# A minibinder against a cyanophage baseplate Pam3 plug gp18 domain-containing protein

Target, from Formicincola oecophyllae (the sequence may cover a single domain): MITIYFEPSQYTAPPFQFSCALAEDNMTVSITWNAAAGRWYFRLQDGSFETLLYRPLIASPVDYDFNLVAGLSASSIVFREATQMFEITP

Starting binder, 76 residues: MSENEAAKEWIRKQLKELLEDYKRMAPALEAAKRDDGGDEEEIRELREEMRSVEDMIKDLKKKLKDLDDEDDDRAA

Predicted starting complex, target first:
């Protein structure tokens, strides 16, 4: 399991981005502020930077895993509310 | 309290927040449609973003129903 820290802030400069190796490809995750929705959004791009997924960033509680890439990848990406970390299981 | 009760409460919280998000996005879409310069790309993007929220609401409602059904089966 790989962990990556993200603490959202209204004063955060440009979008937070990282790459990770999932079962299907080496992917790029971007976290961006969506002003219309008033919340952070999760964007997943494949190795060609084609957007595969763009959805609200949903933080998981301590005792339930909400997989942000469910139905798209055999791997999992969970954003943990208590730690403010992405938990990546390739 | 069962593990399912904690998950169900979390899901109910997410559904409430997502519905509020959807309510905020609807006026933004209407404003984009009425802009004199009419940006079709902005309108398309807002529609797809709202669709993504709607789909997530549907998925979470199904998960909530499945957990409710699971608890009812255990209580029987």
């Amino acid at each position: 399991m790989i962990t990556i820290y993200f603490e959202p802030s209204q004063y955060t400069a440009p979008p937070f981005q990282f790459s990770c190796a999932l079962a299907e490809d080496n992917m790029t995750v971007s976290i961006t502020w969506n002003a219309a929705a008033g919340r952070w959004y999760f964007r997943l791009q494949d190795g060609s930077f084609e957007t595969l997924l763009y959805r609200p960033l949903i933080a998981s509680p301590v005792d339930y895993d909400f997989n942000l890439v469910a139905g798209l990848s055999a791997s999992s990406i969970v954003f943990r509310e208590a730690t403010q970390m992405f938990e990546i299981t390739p | 309290m069962s593990e399912n009760e904690a998950a169900k409460e979390w899901i109910r919280k997410q559904l409430k927040e997502l519905l509020e998000d959807y309510k905020r996005m609807a006026p933004a879409l209407e404003a984009a449609k009425r802009d004199d310069g009419g940006d079709e790309e902005e309108i398309r993007e807002l529609r797809e973003e709202m669709r993504s929220v709607e789909d997530m609401i549907k998925d979470l409602k199904k998960k909530l129903k499945d957990l409710d059904d699971e608890d009812d089966d255990r209580a029987a």

The site on the target combined a strand surface, including Asn34, Arg39, Tyr41, Arg43, Tyr54, Arg55 and Pro56, with loops carrying Ala36 and Ala37 in one stretch and Ile58, Pro61, Tyr64 and Phe66 in another. The binder met it with two helices. Helix 1 contributed residues from Ala7 to Met25, and helix 2 from Glu49 to Lys63.

All structures and changes in binding described here were predicted, and none was measured. Each variant was built on and compared with the template, the best design up to that point. Mutations always refer to the binder.

## Around the Ala37 loop and the nearby strands

Met25Phe/Leu60Lys lowered predicted affinity. Met25 had rested against the target's Ala37 and Leu60 against its Phe66, but the variant could not be placed reliably. Either a rigid ring at 25 or a charge beside Phe66 may have been responsible.

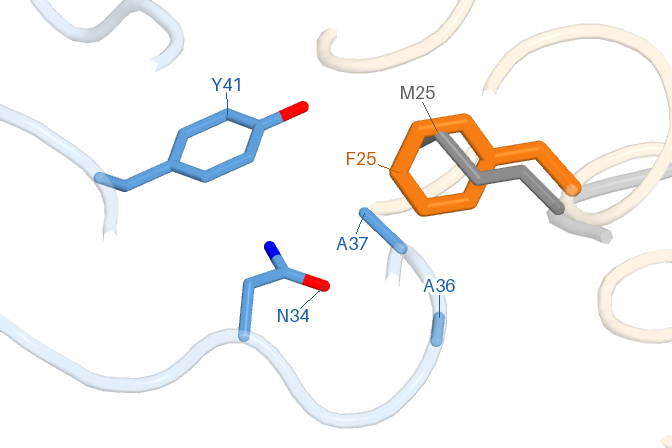
Met25Phe laid onto the template's pose near target Asn34, Ala36, Ala37 and Tyr41, with the old side chain gray, the new one orange and target residues blue. Each close-up shows one of several predicted models, with close polar atoms joined by dashes; the text follows the consensus of the predictions, so the two can differ.

Lys13Pro/Glu49Lys was predicted to destabilize the complex. Lys13 had no consistent partner, whereas Glu49 had hydrogen-bonded to the target's Asn34 and touched its Tyr54. The variant's binding mode was uncertain. Proline within a helix breaks backbone hydrogen bonding, making it a plausible cause, though it was not tested alone.

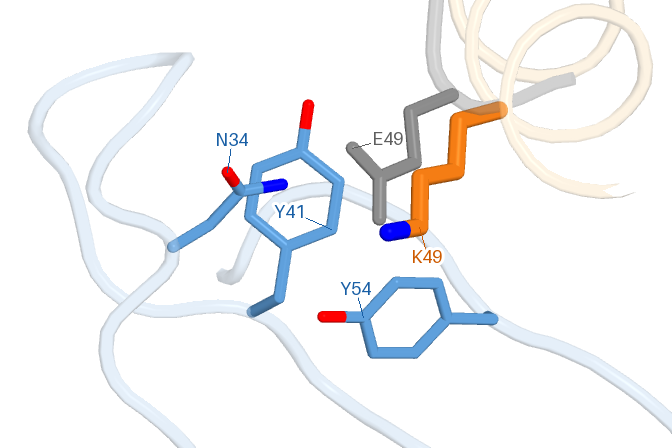
Glu49Lys beside target Asn34, Tyr41 and Tyr54.

Arg24Phe/Met25Trp/Ser52Tyr gave a predicted loss. Arg24 and Ser52 had hydrogen-bonded to the target backbone at Ala37 and Tyr54, respectively, and Met25 had touched Ala37. No dependable model of the complex emerged, perhaps because the aromatic rings together crowded the interface.

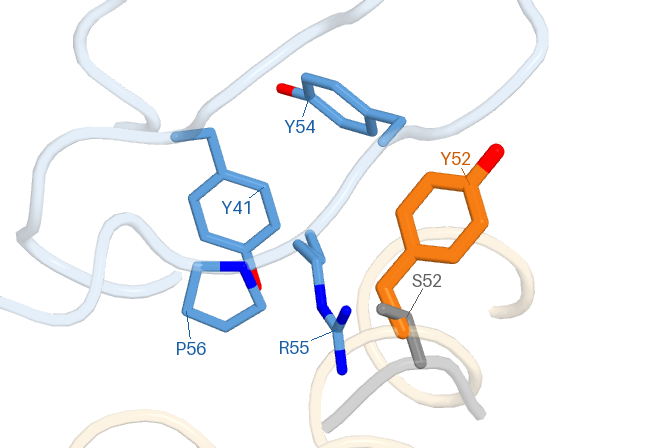
Ser52Tyr laid onto the template's pose near target Tyr41, Tyr54, Arg55 and Pro56.

Leu18Tyr/Arg24His left predicted affinity about the same. Tyr18 kept leucine's contact with the target's Pro56 and also reached Arg39, while His24 gave up the hydrogen bond to Ala37. Binder Ile11 gained a contact with Tyr64, but Met25 left Ala37 and Glu49 left Tyr54. These changes may have offset one another.

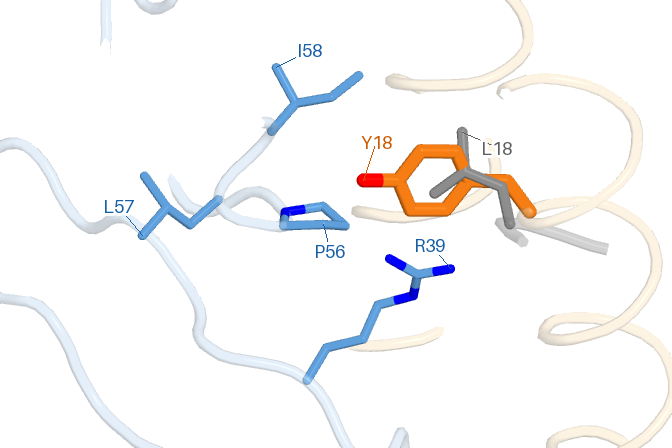
Leu18Tyr with target Arg39, Pro56, Leu57 and Ile58.

With Met25Ile, predicted affinity hardly moved. Isoleucine touched the target's Ala36 as well as Ala37. On helix 2, Glu48 gained a salt bridge to the target's Arg43 and a contact with Tyr54, and Glu49 settled against Asn34. The added contacts brought no clear benefit, so the starting design remained the template.

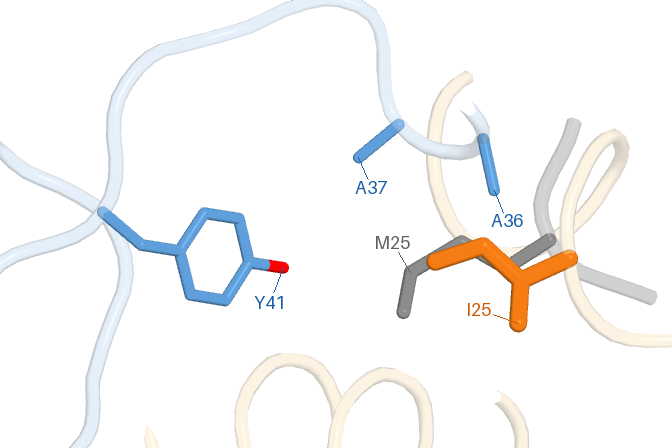
Met25Ile with target Ala36, Ala37 and Tyr41.

## Helix 2 along Tyr41 and Tyr54

Ser52Ala increased predicted affinity and became the template. Serine's hydrogen bond to the backbone of the target's Tyr54 gave way to nonpolar contact with Tyr41 and Tyr54. Alanine favors helices and has no hydroxyl to desolvate, which probably suited this aromatic surface. Glu48 and Glu49 gained the same contacts as with Met25Ile, so those alone were unlikely to explain the gain.

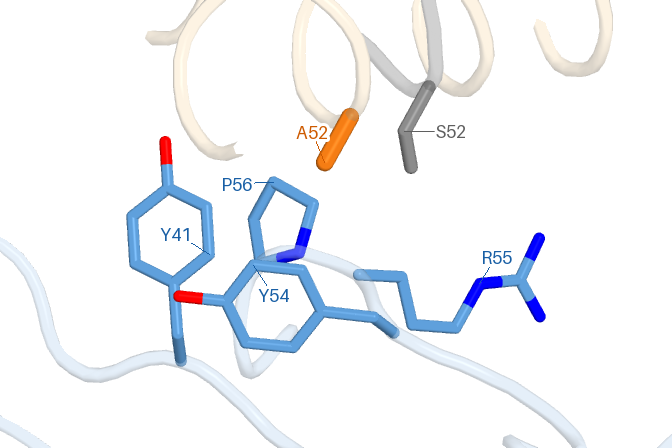
Ser52Ala with target Tyr41, Tyr54, Arg55 and Pro56.

Leu18Phe/Val53Phe was about neutral in the prediction. Phe18 extended from the target's Pro56 to Arg39 and Ile58. Where Val53 had touched only Tyr41, Phe53 also reached Ala37, Arg39 and Pro56. However, binder Glu49 lost a hydrogen bond to Tyr54 and Ala52 parted from Tyr41. The rings fitted, but covering more surface did not evidently help.

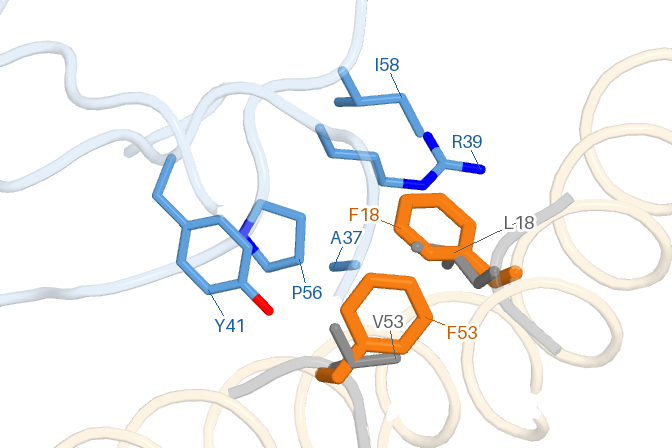
Val53Phe and Leu18Phe with target Ala37, Arg39, Tyr41, Pro56 and Ile58.

Glu48Arg/Glu49Lys made little difference to predicted affinity. Arg48 replaced the salt bridge to the target's Arg43 with a nearby like charge, though it still touched Tyr54. Lys49 lost the hydrogen bonds to Asn34 and Tyr54 while staying against both residues. Tolerance of this charge reversal suggested that the glutamates' polar interactions contributed little overall.

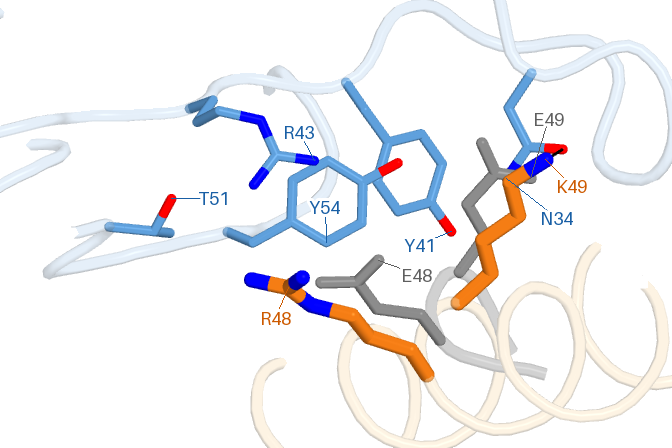
Glu48Arg and Glu49Lys with target Asn34, Tyr41, Arg43, Thr51 and Tyr54.

Predicted affinity was lower with Ala52Glu. The glutamate formed a salt bridge with the target's Arg55 but gave up alanine's contacts with Tyr41 and Tyr54. Binder Glu48 also came away from Arg43 and Tyr54, and Glu49 loosened against Asn34. A longer, charged side chain seemed to disturb the close fit by more than the salt bridge could repay.

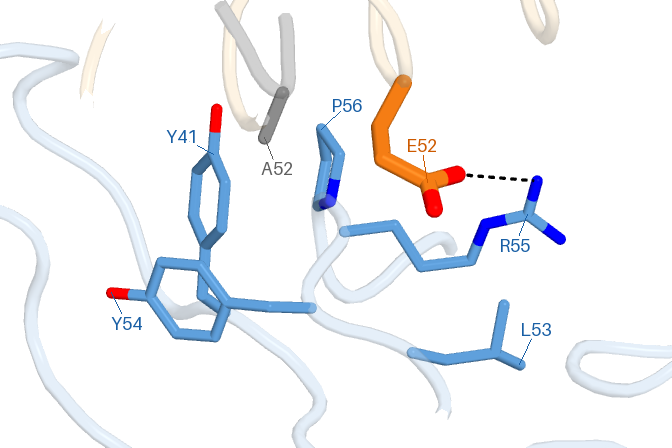
Ala52Glu with target Tyr41, Leu53, Tyr54, Arg55 and Pro56.

Glu48Leu/Glu49Lys produced no clear predicted change. Leu48 could not pair with the target's Arg43 and only grazed Tyr54. Lys49 lay against Asn34, Tyr41 and Tyr54 without glutamate's side-chain hydrogen bonds. Again, the acidic groups appeared dispensable.

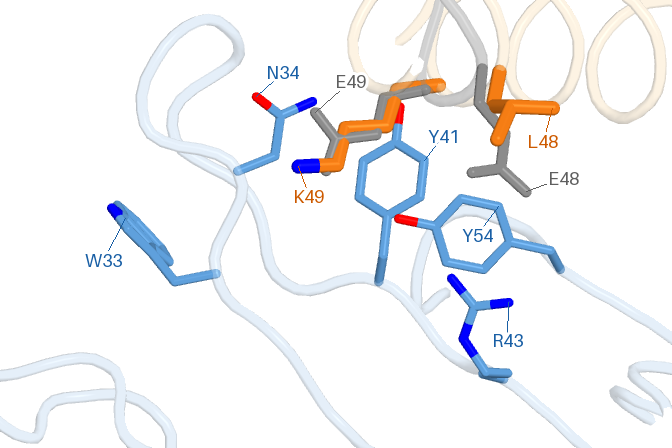
Glu48Leu and Glu49Lys with target Trp33, Asn34, Tyr41, Arg43 and Tyr54.

Ala7Pro/Glu49Ala was predicted to stabilize the complex, and both mutations were carried forward. Pro7 touched the target's Tyr64, as alanine had. Ala49 retained only a contact with Tyr41, shedding glutamate's hydrogen bonds. Removing a charge from the tyrosine surface may have helped, as might proline's ring against Tyr64, but their effects could not be separated.

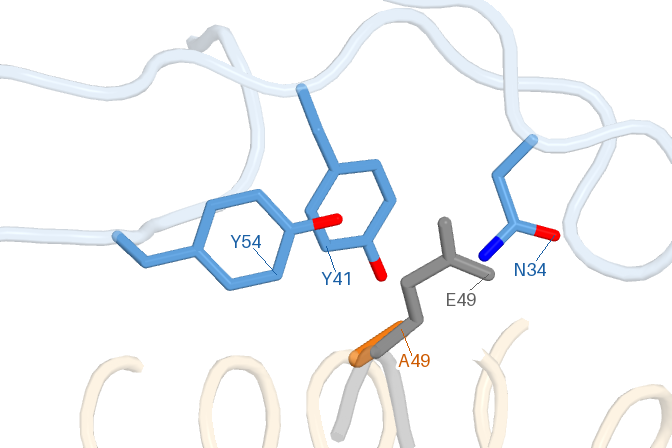
Glu49Ala with target Asn34, Tyr41 and Tyr54.

Ala49Ile decreased predicted affinity. Isoleucine reached the target's Asn34 in addition to Tyr41, but binder Val53 lost contact with Tyr41 and Asp21 with Ala37. Since the more flexible lysine had been tolerated here, isoleucine's branching close to the backbone may have hindered the helix's approach.

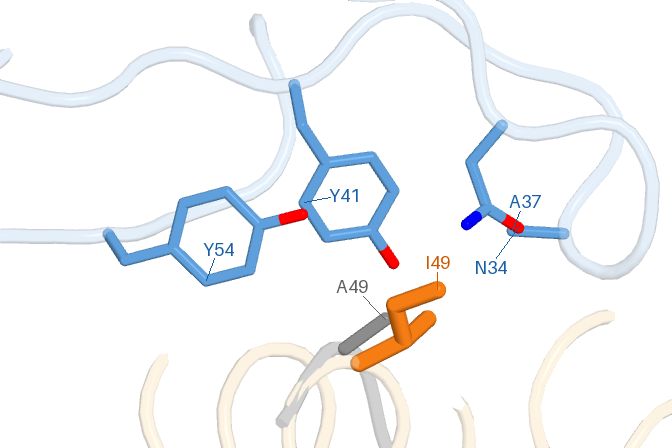
Ala49Ile with target Asn34, Ala37, Tyr41 and Tyr54.

## From Pro56 to the Tyr64 and Phe66 loop

Pro7Tyr/Trp10Met caused a large predicted loss. Tyr7 still touched the target's Tyr64. Trp10 had spanned Ile58, Pro61, Tyr64 and Phe66, whereas Met10 reached only Tyr64 and Phe66, and binder Lys63 also left Phe66. Poorer filling of this hydrophobic patch was the likeliest explanation, although Tyr7 may have contributed.

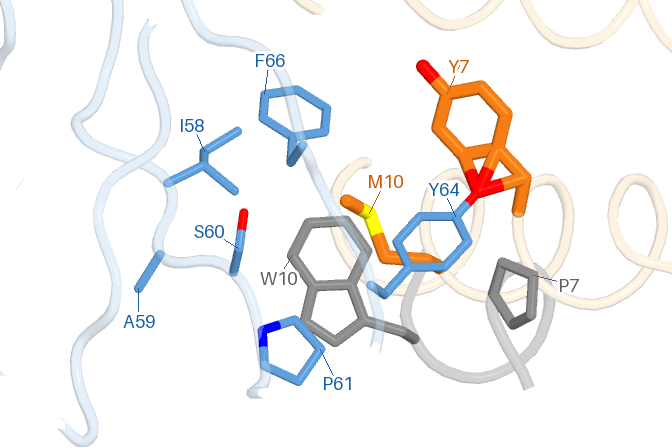
Trp10Met and Pro7Tyr with target Ile58, Ala59, Ser60, Pro61, Tyr64 and Phe66.

Predicted affinity was higher with Val53Ala, which entered the template. Alanine only brushed the target's Tyr41 and Pro56, where valine had rested against Tyr41. Binder Ala49 gained a backbone hydrogen bond to Tyr41, and Leu18 reached Ile58. Phenylalanine had been tolerated at 53 alongside Leu18Phe, so space alone was probably not the issue; replacing a beta-branched residue with a better helix former may have improved the fit.

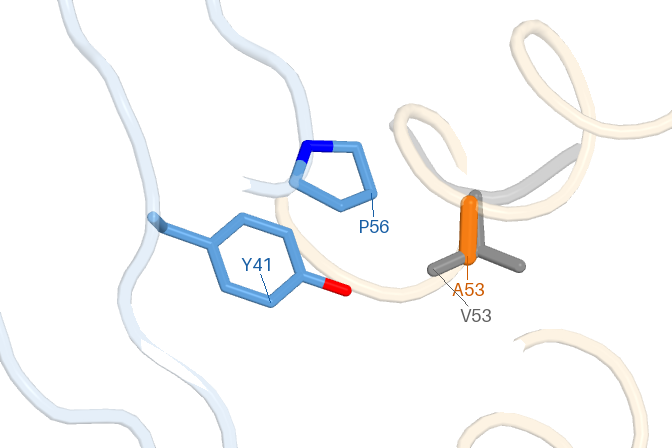
Val53Ala with target Tyr41 and Pro56.

Trp10Phe left predicted affinity essentially unchanged and was not retained. Phenylalanine covered the same target residues as tryptophan, namely Ile58, Pro61, Tyr64 and Phe66, although binder Leu18 slipped off Ile58. Together with the methionine variant, this suggested that the patch needed an aromatic ring, but not specifically an indole.

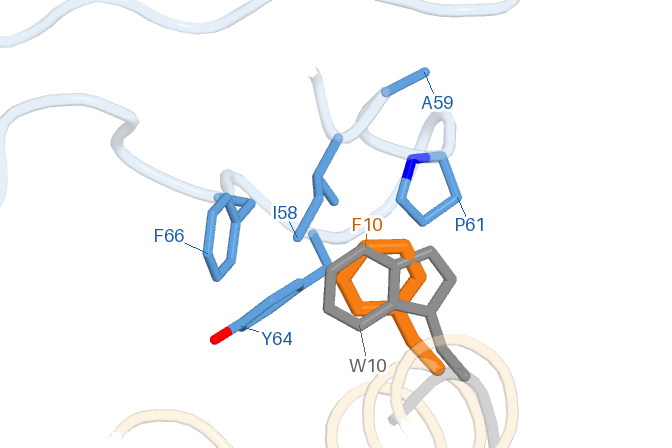
Trp10Phe with target Ile58, Ala59, Pro61, Tyr64 and Phe66.

Met56Ser/Asp59Glu brought a predicted gain, and the pair joined the template. Met56 had lain across the target's Arg55, Pro56, Ile58 and Phe66. Ser56 kept only Pro56 as a packing partner and hydrogen-bonded to Arg55. Glu59 preserved aspartate's salt bridge to Arg55 and, being longer, also touched Phe66. The pair may have complemented the arginine while partly replacing methionine's cover of Phe66, but neither mutation was tested alone.

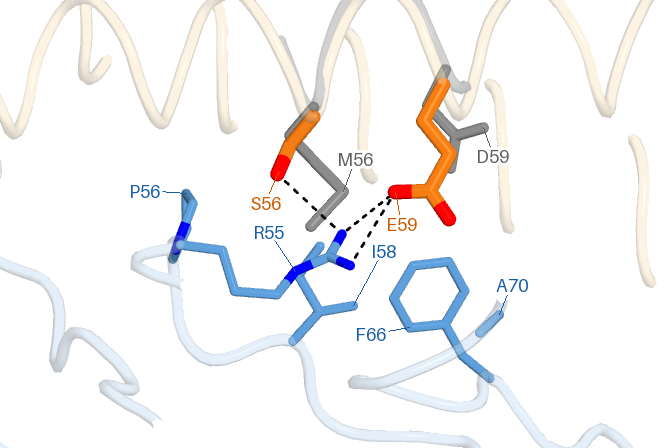
Met56Ser and Asp59Glu with target Arg55, Pro56, Ile58, Phe66 and Ala70.

## The rim and positions away from the target

Glu5Ala/Leu15Ile/Ala76Gln increased predicted affinity and was carried forward. None of these positions held a lasting contact with the target before or after, so the contacts did not explain the result. An effect on the binder's own fold was possible.

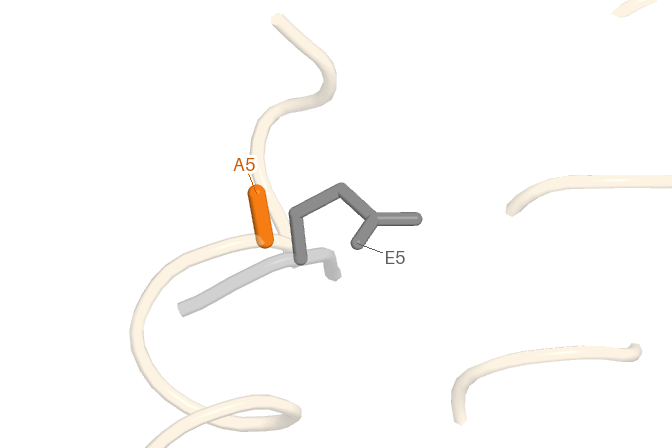
Glu5Ala, with no target residue close enough to be drawn.

For Lys63Asn, predicted affinity stayed about level. Lysine had leaned on the target's Phe66, while the shorter asparagine only skimmed Tyr64 and Phe66. Binder Ile11 gained a contact with Tyr64. The lysine contact appeared replaceable, but the template was kept.

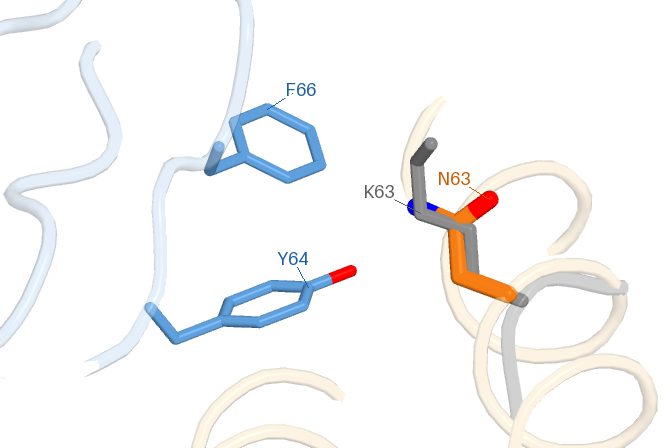
Lys63Asn with target Tyr64 and Phe66.

Lys33Leu had no appreciable predicted effect and was not adopted. Neither side chain engaged the target, consistent with a helix 1 position outside the interface.

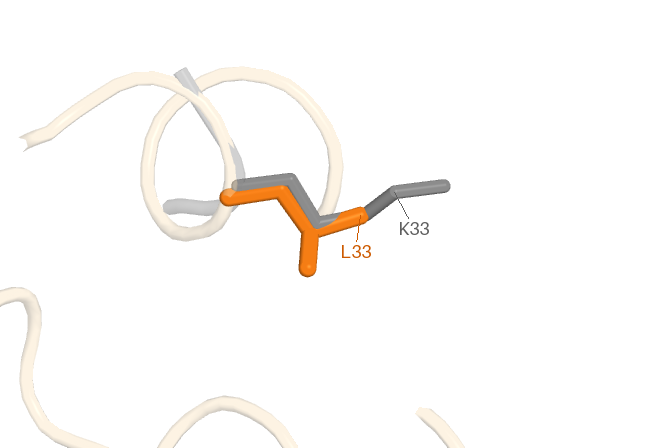
Lys33Leu, with no target residue close enough to be drawn.

## The resulting design and the target's preferences

The best design overall combined Glu5Ala/Ala7Pro/Leu15Ile/Glu49Ala/Ser52Ala/Val53Ala/Met56Ser/Asp59Glu/Ala76Gln. Its predicted affinity was much higher than that of the starting binder, and its interface was modelled with confidence.

Final binder: MSENAAPKEWIRKQIKELLEDYKRMAPALEAAKRDDGGDEEEIRELREAMRAAEDSIKELKKKLKDLDDEDDDRAQ

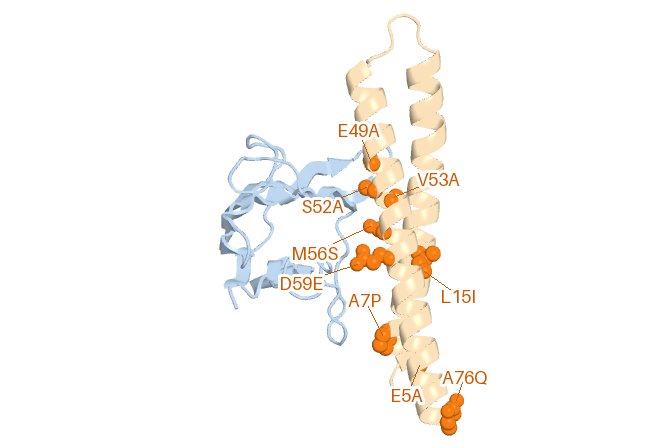
The whole final complex, with the target pale blue, the binder pale orange and side chains that differ from the start as orange spheres.

On helix 1, the predictions favored an aromatic residue at binder position 10, tryptophan or phenylalanine, against the target's Ile58, Pro61, Tyr64 and Phe66, with Pro7 alongside on Tyr64. Further along, binder Gln14 and Leu18 covered Ile58 and Pro56, Glu17 and Asp21 paired with Arg39, and Arg24 and Met25 met the Ala37 loop. Of these, positions 14, 17 and 21 were never varied, while 18 accepted aromatic rings and 25 accepted isoleucine.

On helix 2, the predictions favored alanine at 49, 52 and 53, facing the target's Tyr41 and Tyr54. They also favored Ser56 and Glu59 together around Arg55, with Glu59, Leu60 and Lys63 bordering Phe66. The salt bridge from binder Glu48 to Arg43 appeared optional.

The predictions argued against glutamate at 52, isoleucine at 49 and, most strongly, methionine at 10 combined with tyrosine at 7. Combinations containing Pro13, Lys60 or an aromatic residue at 25 also fared poorly, though the individual causes were unresolved. Overall, the models favored an aromatic anchor in the loop patch and small side chains against the target's strand tyrosines over simply adding bulk or salt bridges.